A nanobody against a bacterial DUF302 protein: mutations at the interface

The target is a DUF302 domain-containing protein from Bacteria, and the binder is a nanobody.

Target sequence: MKRFLLISVLCGVSLPLWAMGEGMTRVQSAFSVTETLDRLEGVLQRNGLTVFARIDHRAGAERVDLSIPDTQVLVFGNPRVGTRLMQCAPSVAIDLPLKALSWQDPAGQVWLAYNTSAYLKQRHRIKGCDSILSNMTQGLRTWATKAVTP

Starting nanobody, numbered sequentially like the target: QVQLQESGGGLVQAGGSLRLSCATSTHLSNIRLVAWFRQAPGKEREFVAVLGIGSGFTDYANSVKNRFTISRDNAKNTVYLQMNSLKPEDTAVYYCAALEKLKGSYVQLLKYNWGQGTQVTVSS

Predicted complex (target, then binder):
């Protein structure tokens, strides 16, 4: 296929299509959107994180006479960890506190997603916080898995 | 605003049992999550157990796993913490905390409602 053959011929580089979704991890949930995030709230509390807010985008859509499937965001964090990240790169503040998204797709499958620590590192050119970012990666994976499985 | 009242604390010998109660001012169907925390003198407050009211999800701190059980009685609007095989290290003020059911707002700030605490003292 020759979509941009000239570009590929010049550099010899092809980007894998799955890389277009980079920046977020998503996992399937066995539960409804509300229950997925209720479970995640419990898991986060167990692990010493603070939950700050819930955003119900379907309720927001209904206020303007539009409709979407259930779509919610949980806002959470740890002020100590967040402050350490902002010391490494002040611009990371635009992406804090952390957020988890749960939504139901058109086929009825429920998903849970969050921004990866790699995304935060790349976007904000974070330097000197690699252990914090590694711990976040491990924690987010563990917490998401517990929220989405029985 | 949901009010929480703990009871059932007291003095007990090591190896003994206590059951703490967290009575809520509203039906449990109006609550999403109840958790127990504890704070020993000179220490930070720490997580003990959590119950998701709608889902039935439970979790426990490693230090209490297999000794403590969280449960509920919907008719009494009460959540319990059954504490077995108590150790002196379990000595603390125990607090319950709750998150109310979502009210269908576009944005809802999440604010835990806290009880006053009940003292548990485990003598060696």
């Amino acid at each position: 296929m020759k979509r941009f053959l000239l570009i590929s011929v010049l550099c010899g580089v092809s980007l894998p299509l799955w890389a277009m979704g980079e920046g977020m991890t998503r996992v399937q949930s066995a539960f409804s959107v509300t229950e997925t995030l209720d479970r995640l709230e419990g898991v986060l509390q167990r692990n010493g994180l603070t939950v700050f807010a819930r955003i119900d985008h379907r309720a927001g859509a209904e206020r303007v006479d539009l409709s979407i499937p259930d779509t919610q965001v949980l806002v959470f964090g740890n002020p100590r960890v967040g402050t350490r990240l902002m010391q490494c790169a002040p611009s990371v503040a635009i992406d804090l506190p952390l957020k988890a998204l749960s939504w139901q797709d058109p086929a009825g499958q429920v998903w849970l997603a969050y921004n990866t620590s790699a995304y935060l590192k790349q976007r904000h050119r974070i330097k000197g916080c690699d252990s914090i970012l590694s711990n976040m990666t491990q924690g987010l994976r563990t917490w998401a898995t517990k929220a989405v499985t029985p | 605003q949901v009010q929480l009242q703990e009871s059932g604390g007291g003095l007990v010998q090591a190896g003994g049992s206590l059951r703490l109660s967290c009575a809520t001012s509203t039906h449990l169907s109006n609550i999403r999550l109840v958790a127990w925390f504890r704070q020993a003198p000179g220490k930070e407050r720490e997580f003990v157990a959590v119950l998701g009211i709608g889902s039935g999800f439970t979790d426990y701190a490693n230090s209490v796993k297999n000794r403590f059980t969280i449960s509920r009685d919907n008719a009494k609007n009460t959540v319990y913490l059954q504490m077995n095989s108590l150790k002196p290290e379990d000595t603390a003020v125990y607090y319950c905390a709750a998150l109310e059911k979502l009210k269908g707002s576009y944005v809802q700030l999440l604010k835990y409602n806290w009880g006053q605490g009940t003292q548990v003292t485990v003598s060696s």

The structures and binding effects described here are all computed estimates, and only experiments could confirm them.

Step 1 introduced L99R in CDR3 of the starting design, which served as the first reference. Predicted affinity increased strongly, so the mutant became the new reference. Leu99 had only grazed the target's Glu41 and Val51. Arg99 lay against Glu41 and formed a salt bridge with it. The likely reason is charge: a positive side chain suits an acidic neighbor better than a greasy one does.

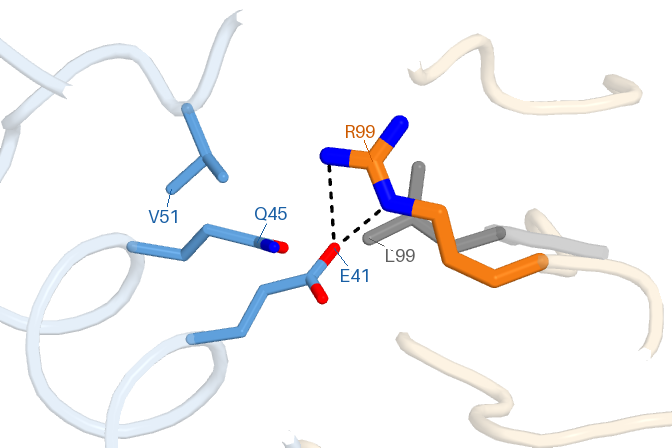
L99R, with the old side chain in gray, the new one in orange and target residues Glu41, Gln45 and Val51 in blue. Dashes in these pictures mark polar contacts in a single prediction; the description keeps to bonds found in a majority of the models.

Step 2 combined L33I in CDR1 with L110F in CDR3. Together they were expected to hurt binding badly, and the reference stayed. Ile33 still touched the target's Glu41, as Leu33 had. Phe110 kept the backbone pairing with target Phe52 but exchanged contacts with Ala53 and Arg54 for others with Glu41, Gln45 and Val51. Perhaps the bulkier ring fitted this strand less well, but the pair was not separated, so neither mutation can be blamed alone.

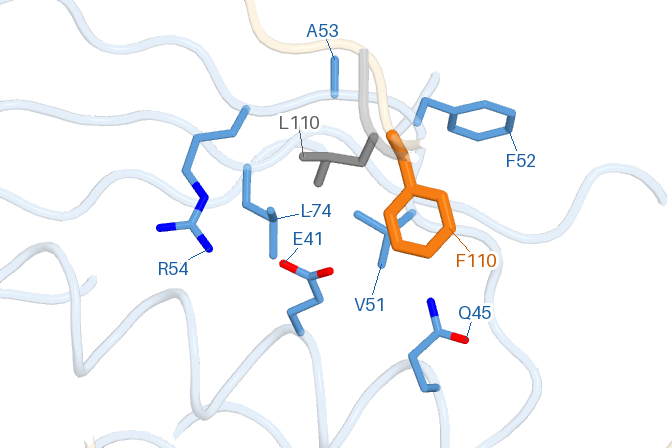
L110F, shown with target residues Glu41, Gln45, Val51, Phe52, Ala53, Arg54 and Leu74.

Step 3 paired R99L with S105A, both in CDR3. The modelled interface deteriorated greatly, and the reference was kept. Leu99 lost the salt bridge to the target's Glu41 and hardly met it. Residue 105 made only slight contact with target Asp56 and Ala59, whether serine or alanine. Since step 1 had changed position 99 alone, with a large predicted gain, the lost charge pair is the likelier cause here.

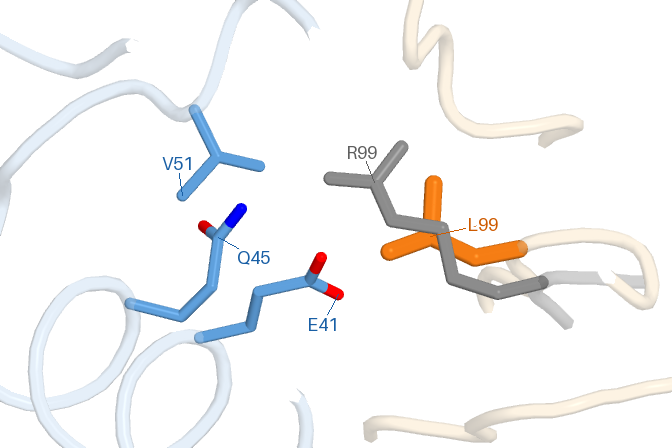
R99L, shown with target residues Glu41, Gln45 and Val51.

Step 4 brought in S55A in CDR2 and K101R in CDR3. Predicted binding was stronger, and the double mutant became the reference. Both Ser55 and Ala55 rested against the target's Glu35, and neither Lys101 nor Arg101 held a lasting contact in the models compared. The contacts therefore do not explain the gain, nor do they show which mutation supplied it.

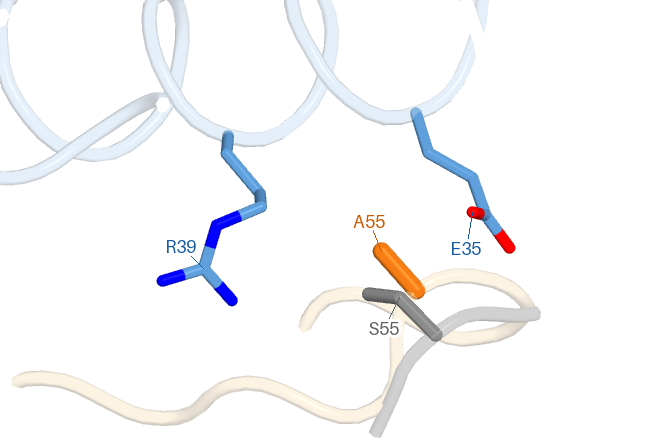
S55A, shown with target residues Glu35 and Arg39.

Step 5 placed G54R in CDR2. Predicted affinity was essentially unchanged, and the reference stayed. Gly54 made slight contact with the target's Glu35, and so did Arg54 of the binder, with no salt bridge in the model. An opposite charge nearby probably adds little unless the two groups truly engage.

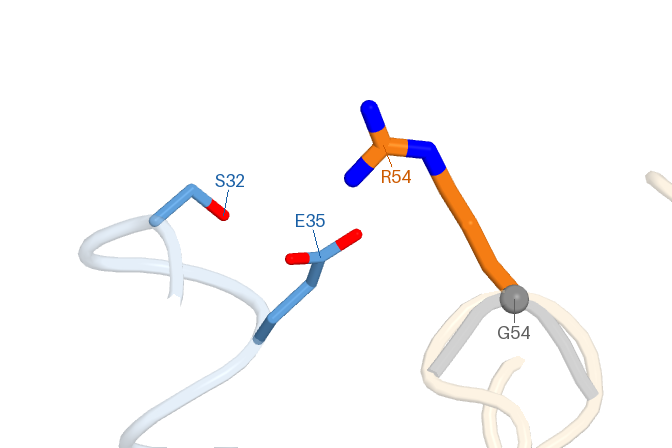
G54R, shown with target residues Ser32 and Glu35.

Step 6 joined G52A in CDR2 to L109I in CDR3. A predicted gain followed, and both mutations were carried forward. Gly52 had no lasting contact, whereas Ala52 touched the target's Asp38. Residue 109 met target Phe52 and Ala53 only lightly, before and after. The small methyl group of Ala52 may have filled some space beside the target, but this step alone cannot divide the credit.

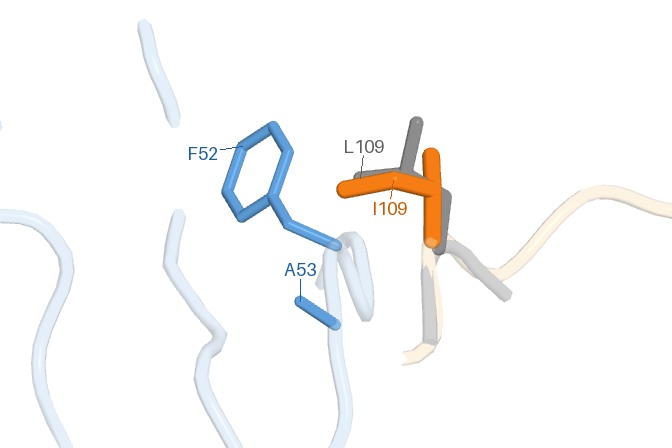
L109I, shown with target residues Phe52 and Ala53.

Step 7 made R101K in CDR3. The modelled interface neither improved nor deteriorated noticeably, and the reference remained. In this reference Arg101 formed a salt bridge with the target's Asp38; Lys101 had no lasting contact. The binder's Arg32 also lost its salt bridge to target Glu41 while gaining contact with Asp38. The charge pair at position 101 thus seems to be worth little in the prediction.

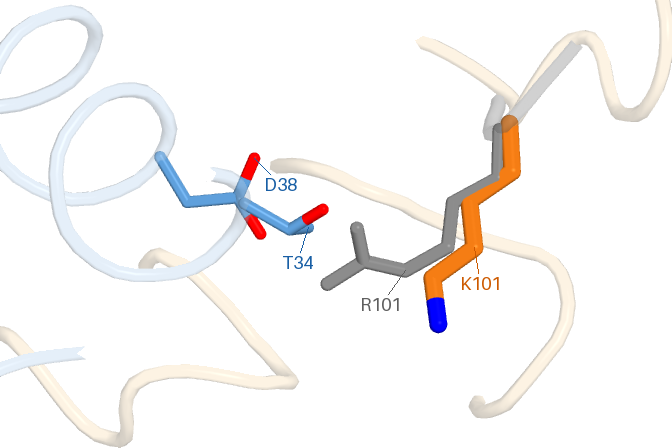
R101K, shown with target residues Thr34 and Asp38.

Step 8 shortened a CDR2 side chain with F57V. Predicted binding was much weaker, and the reference was retained. Phe57 had covered the target's Arg39, Gly42 and Val43, but Val57 reached only Arg39. The smaller side chain probably left part of this helix surface uncovered.

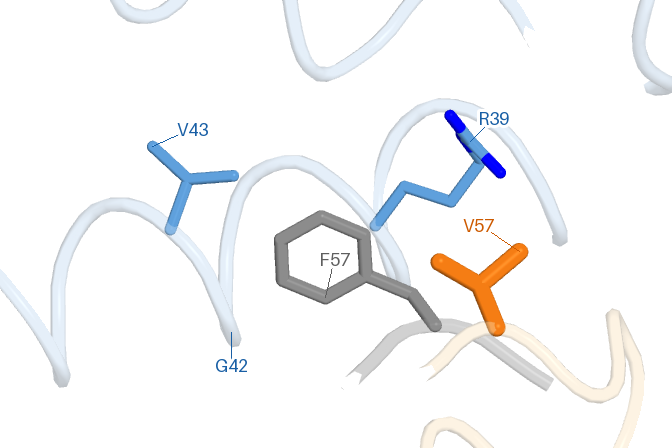
F57V, shown with target residues Arg39, Gly42 and Val43.

Step 9 combined L33I in CDR1 with F57E in CDR2. The pair was expected to hurt binding severely, so the reference did not change. Leu33 had touched the target's Glu41, and Phe57 had covered Arg39, Gly42 and Val43. The model was too uncertain to place either new side chain reliably. A charged glutamate may be a poor replacement for phenylalanine beside Val43, but the two mutations were not tested apart here.

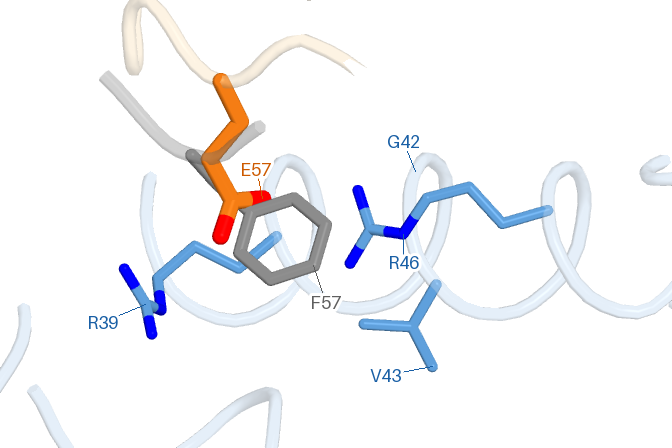
F57E, shown with target residues Arg39, Gly42, Val43 and Arg46.

Step 10 changed D59Y in CDR2. Predicted affinity decreased, and the reference stayed in place. Asp59 had made salt bridges with the target's Arg46 and Lys146. Tyr59 touched Gly42, Val43 and Arg46 but had no charge to offer the two basic residues. That loss probably outweighed the added contact.

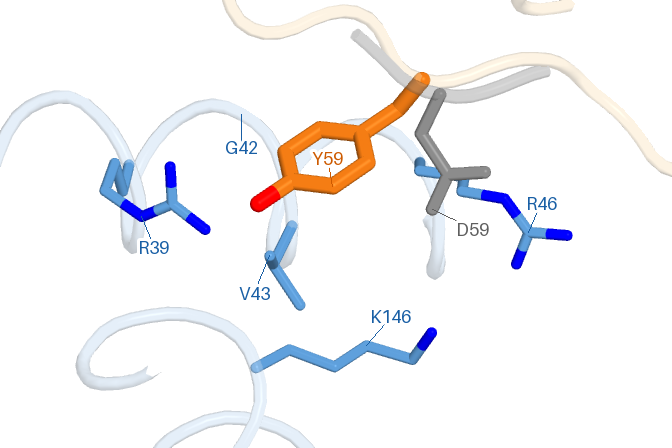
D59Y, shown with target residues Arg39, Gly42, Val43, Arg46 and Lys146.

Step 11 put R101K and I109L together in CDR3. Predicted binding was about the same, and the reference was kept. Lys101 again lacked the salt bridge to the target's Asp38, while Leu109 grazed target Phe52 and Ala53 just as Ile109 had. Leucine and isoleucine are similar in size and polarity, which may be why the exchange mattered so little.

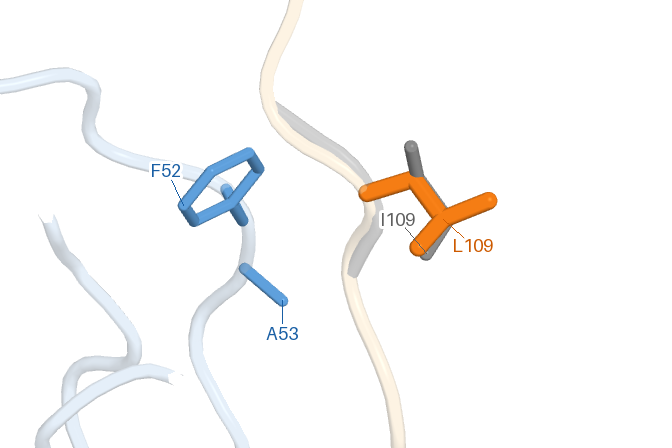
I109L, shown with target residues Phe52 and Ala53.

Step 12 coupled L33E in CDR1 with D59W in CDR2. The result was a large predicted loss, and the reference stood. Glu33 brought a negative charge close to the target's Glu41, where Leu33 had made contact. Trp59 touched Gly42, Val43, Arg46 and Lys146, but Asp59's salt bridges with the two basic residues were gone. Both changes made the charges match less well, a plausible reason for the loss, though their shares are unknown.

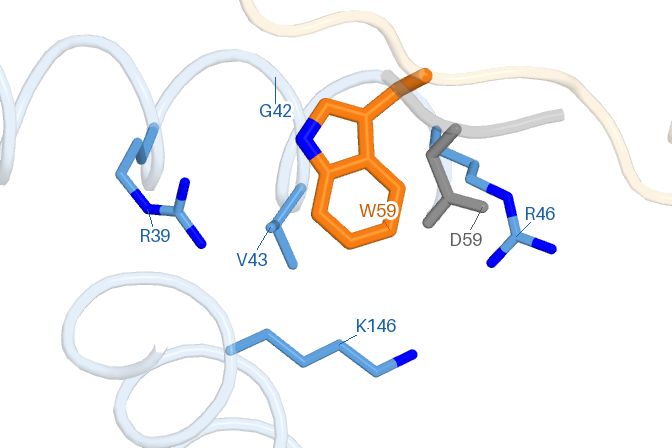
D59W, shown with target residues Arg39, Gly42, Val43, Arg46 and Lys146.

Step 13 returned to CDR2 with F57L. No clear change in affinity was predicted, and the reference was not replaced. Leu57 kept contact with the target's Arg39 and Gly42, losing only Val43 from the set Phe57 had covered. Leucine is larger than the valine of step 8, and that extra size may be enough to preserve most of the contact.

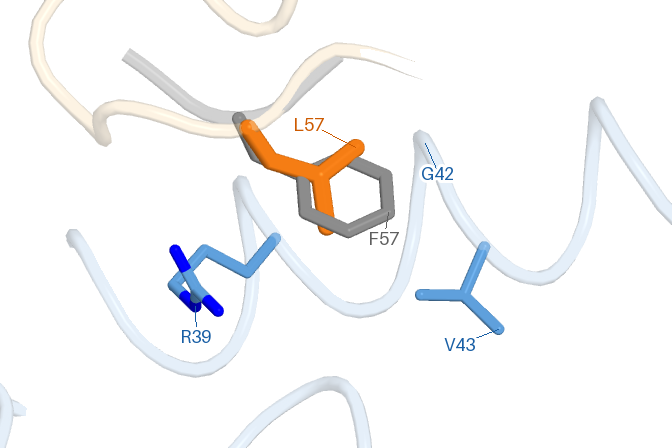
F57L, shown with target residues Arg39, Gly42 and Val43.

Step 14 introduced S105N and Y112F, both in CDR3. The modelled interface held steady, and the reference remained. Asn105 made the same slight contact with the target's Asp56 and Ala59 as Ser105. Phe112 still lay against target Gln45 but lost the hydrogen bond Tyr112 had made to it. The aromatic ring may matter more here than the hydroxyl group.

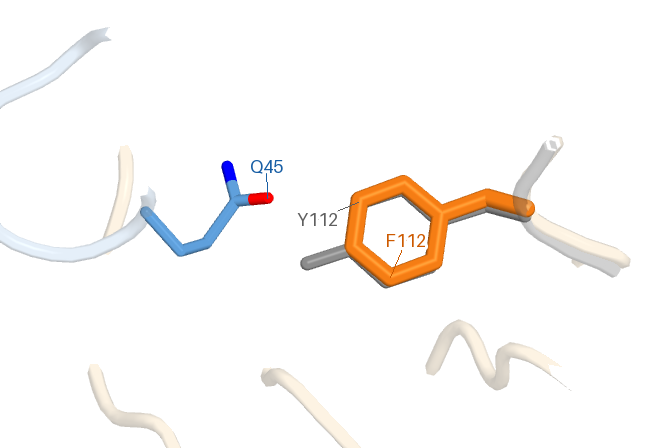
Y112F, shown with target residue Gln45.

Step 15 made Q108Y in CDR3. Predicted affinity increased, and Tyr108 entered the reference. Both side chains lay against the target's Arg54, and the backbone pairing with that residue was unchanged. Nearby, the binder's Leu102 gained contact with Arg54. The larger aromatic side chain may simply cover Arg54 better than glutamine did.

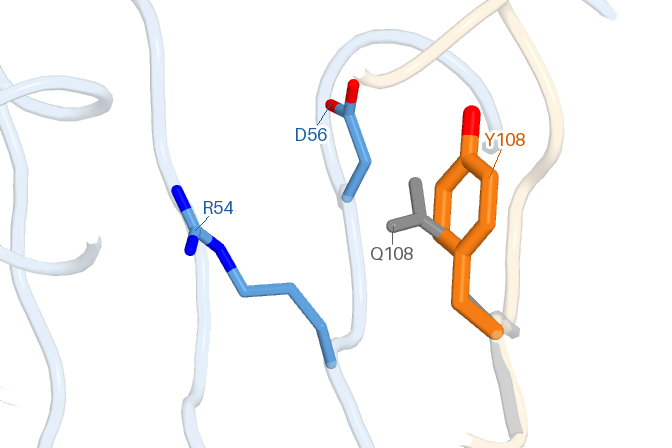
Q108Y, shown with target residues Arg54 and Asp56.

Step 16 joined V50F in CDR2 to V107S in CDR3. Predicted binding was far weaker, and the reference was unchanged. Phe50 still touched the target's Gly42, as Val50 had, and residue 107 stayed in slight contact with target Arg54 and Ile55. The binder's Phe57 lost Gly42. These modest shifts do not account for so large a loss, and the two mutations cannot be told apart.

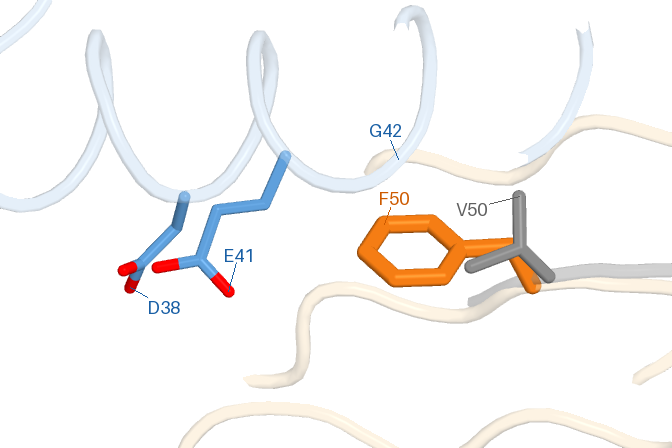
V50F, shown with target residues Asp38, Glu41 and Gly42.

Step 17 combined A52G and A55S, both in CDR2. The modelled interface deteriorated, and the reference held. Gly52 lost Ala52's contact with the target's Asp38. Ser55 gained a hydrogen bond to target Glu35 but lost contact with Arg39, including a backbone hydrogen bond. The smaller contact area may have cost more than the new polar bond returned, though the two effects were not separated.

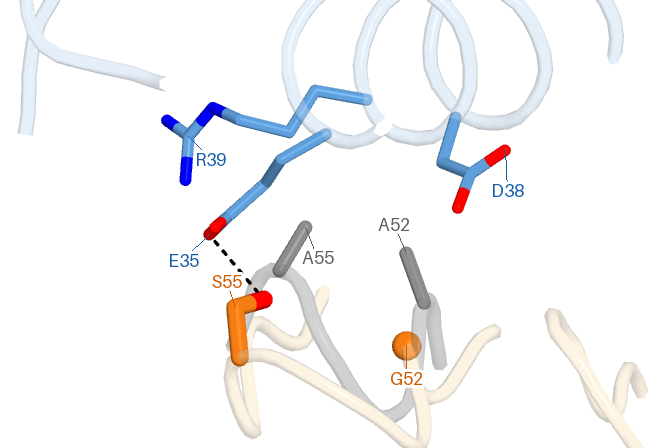
A55S and A52G, shown with target residues Glu35, Asp38 and Arg39.

The overall best design is therefore the one from step 15, with G52A, S55A, L99R, K101R, Q108Y and L109I. Its predicted binding is far stronger than that of the starting nanobody.

Best design: QVQLQESGGGLVQAGGSLRLSCATSTHLSNIRLVAWFRQAPGKEREFVAVLAIGAGFTDYANSVKNRFTISRDNAKNTVYLQMNSLKPEDTAVYYCAARERLKGSYVYILKYNWGQGTQVTVSS

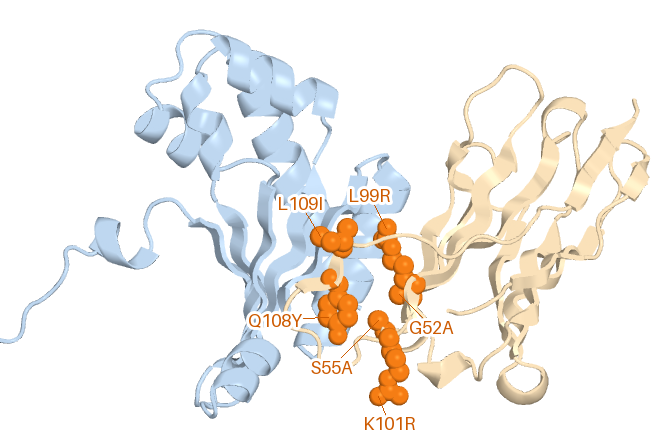
The whole final complex, with the target in pale blue, the binder in pale orange and the side chains that differ from the start as orange spheres.

What the predictions favor is a binder that matches the target's charges and covers the surface between them. Position 99 wants a positive side chain facing the target's Glu41; arginine gave a large predicted gain on its own. Position 59 wants the negative charge of aspartate near target Arg46 and Lys146, and aromatic replacements should be avoided there. Position 57 wants a sizeable nonpolar side chain over Arg39 and Gly42: phenylalanine and leucine were predicted to be equivalent, valine was too small, and glutamate fared badly alongside another mutation.

Tyrosine is favored at position 108, against target Arg54. In CDR2, alanine at positions 52 and 55 looks favorable, but those mutations always came with others. Leucine is the safer choice at positions 33 and 110, and valine at 50 and 107, although their replacements were tested only in pairs. Positions 54, 101, 105, 109 and 112 seem tolerant of the similar or modest changes tried. The broad cautions are to avoid placing like charges together, as with glutamate near Glu41, and not to count on a new polar contact to repay lost surface or a lost salt bridge.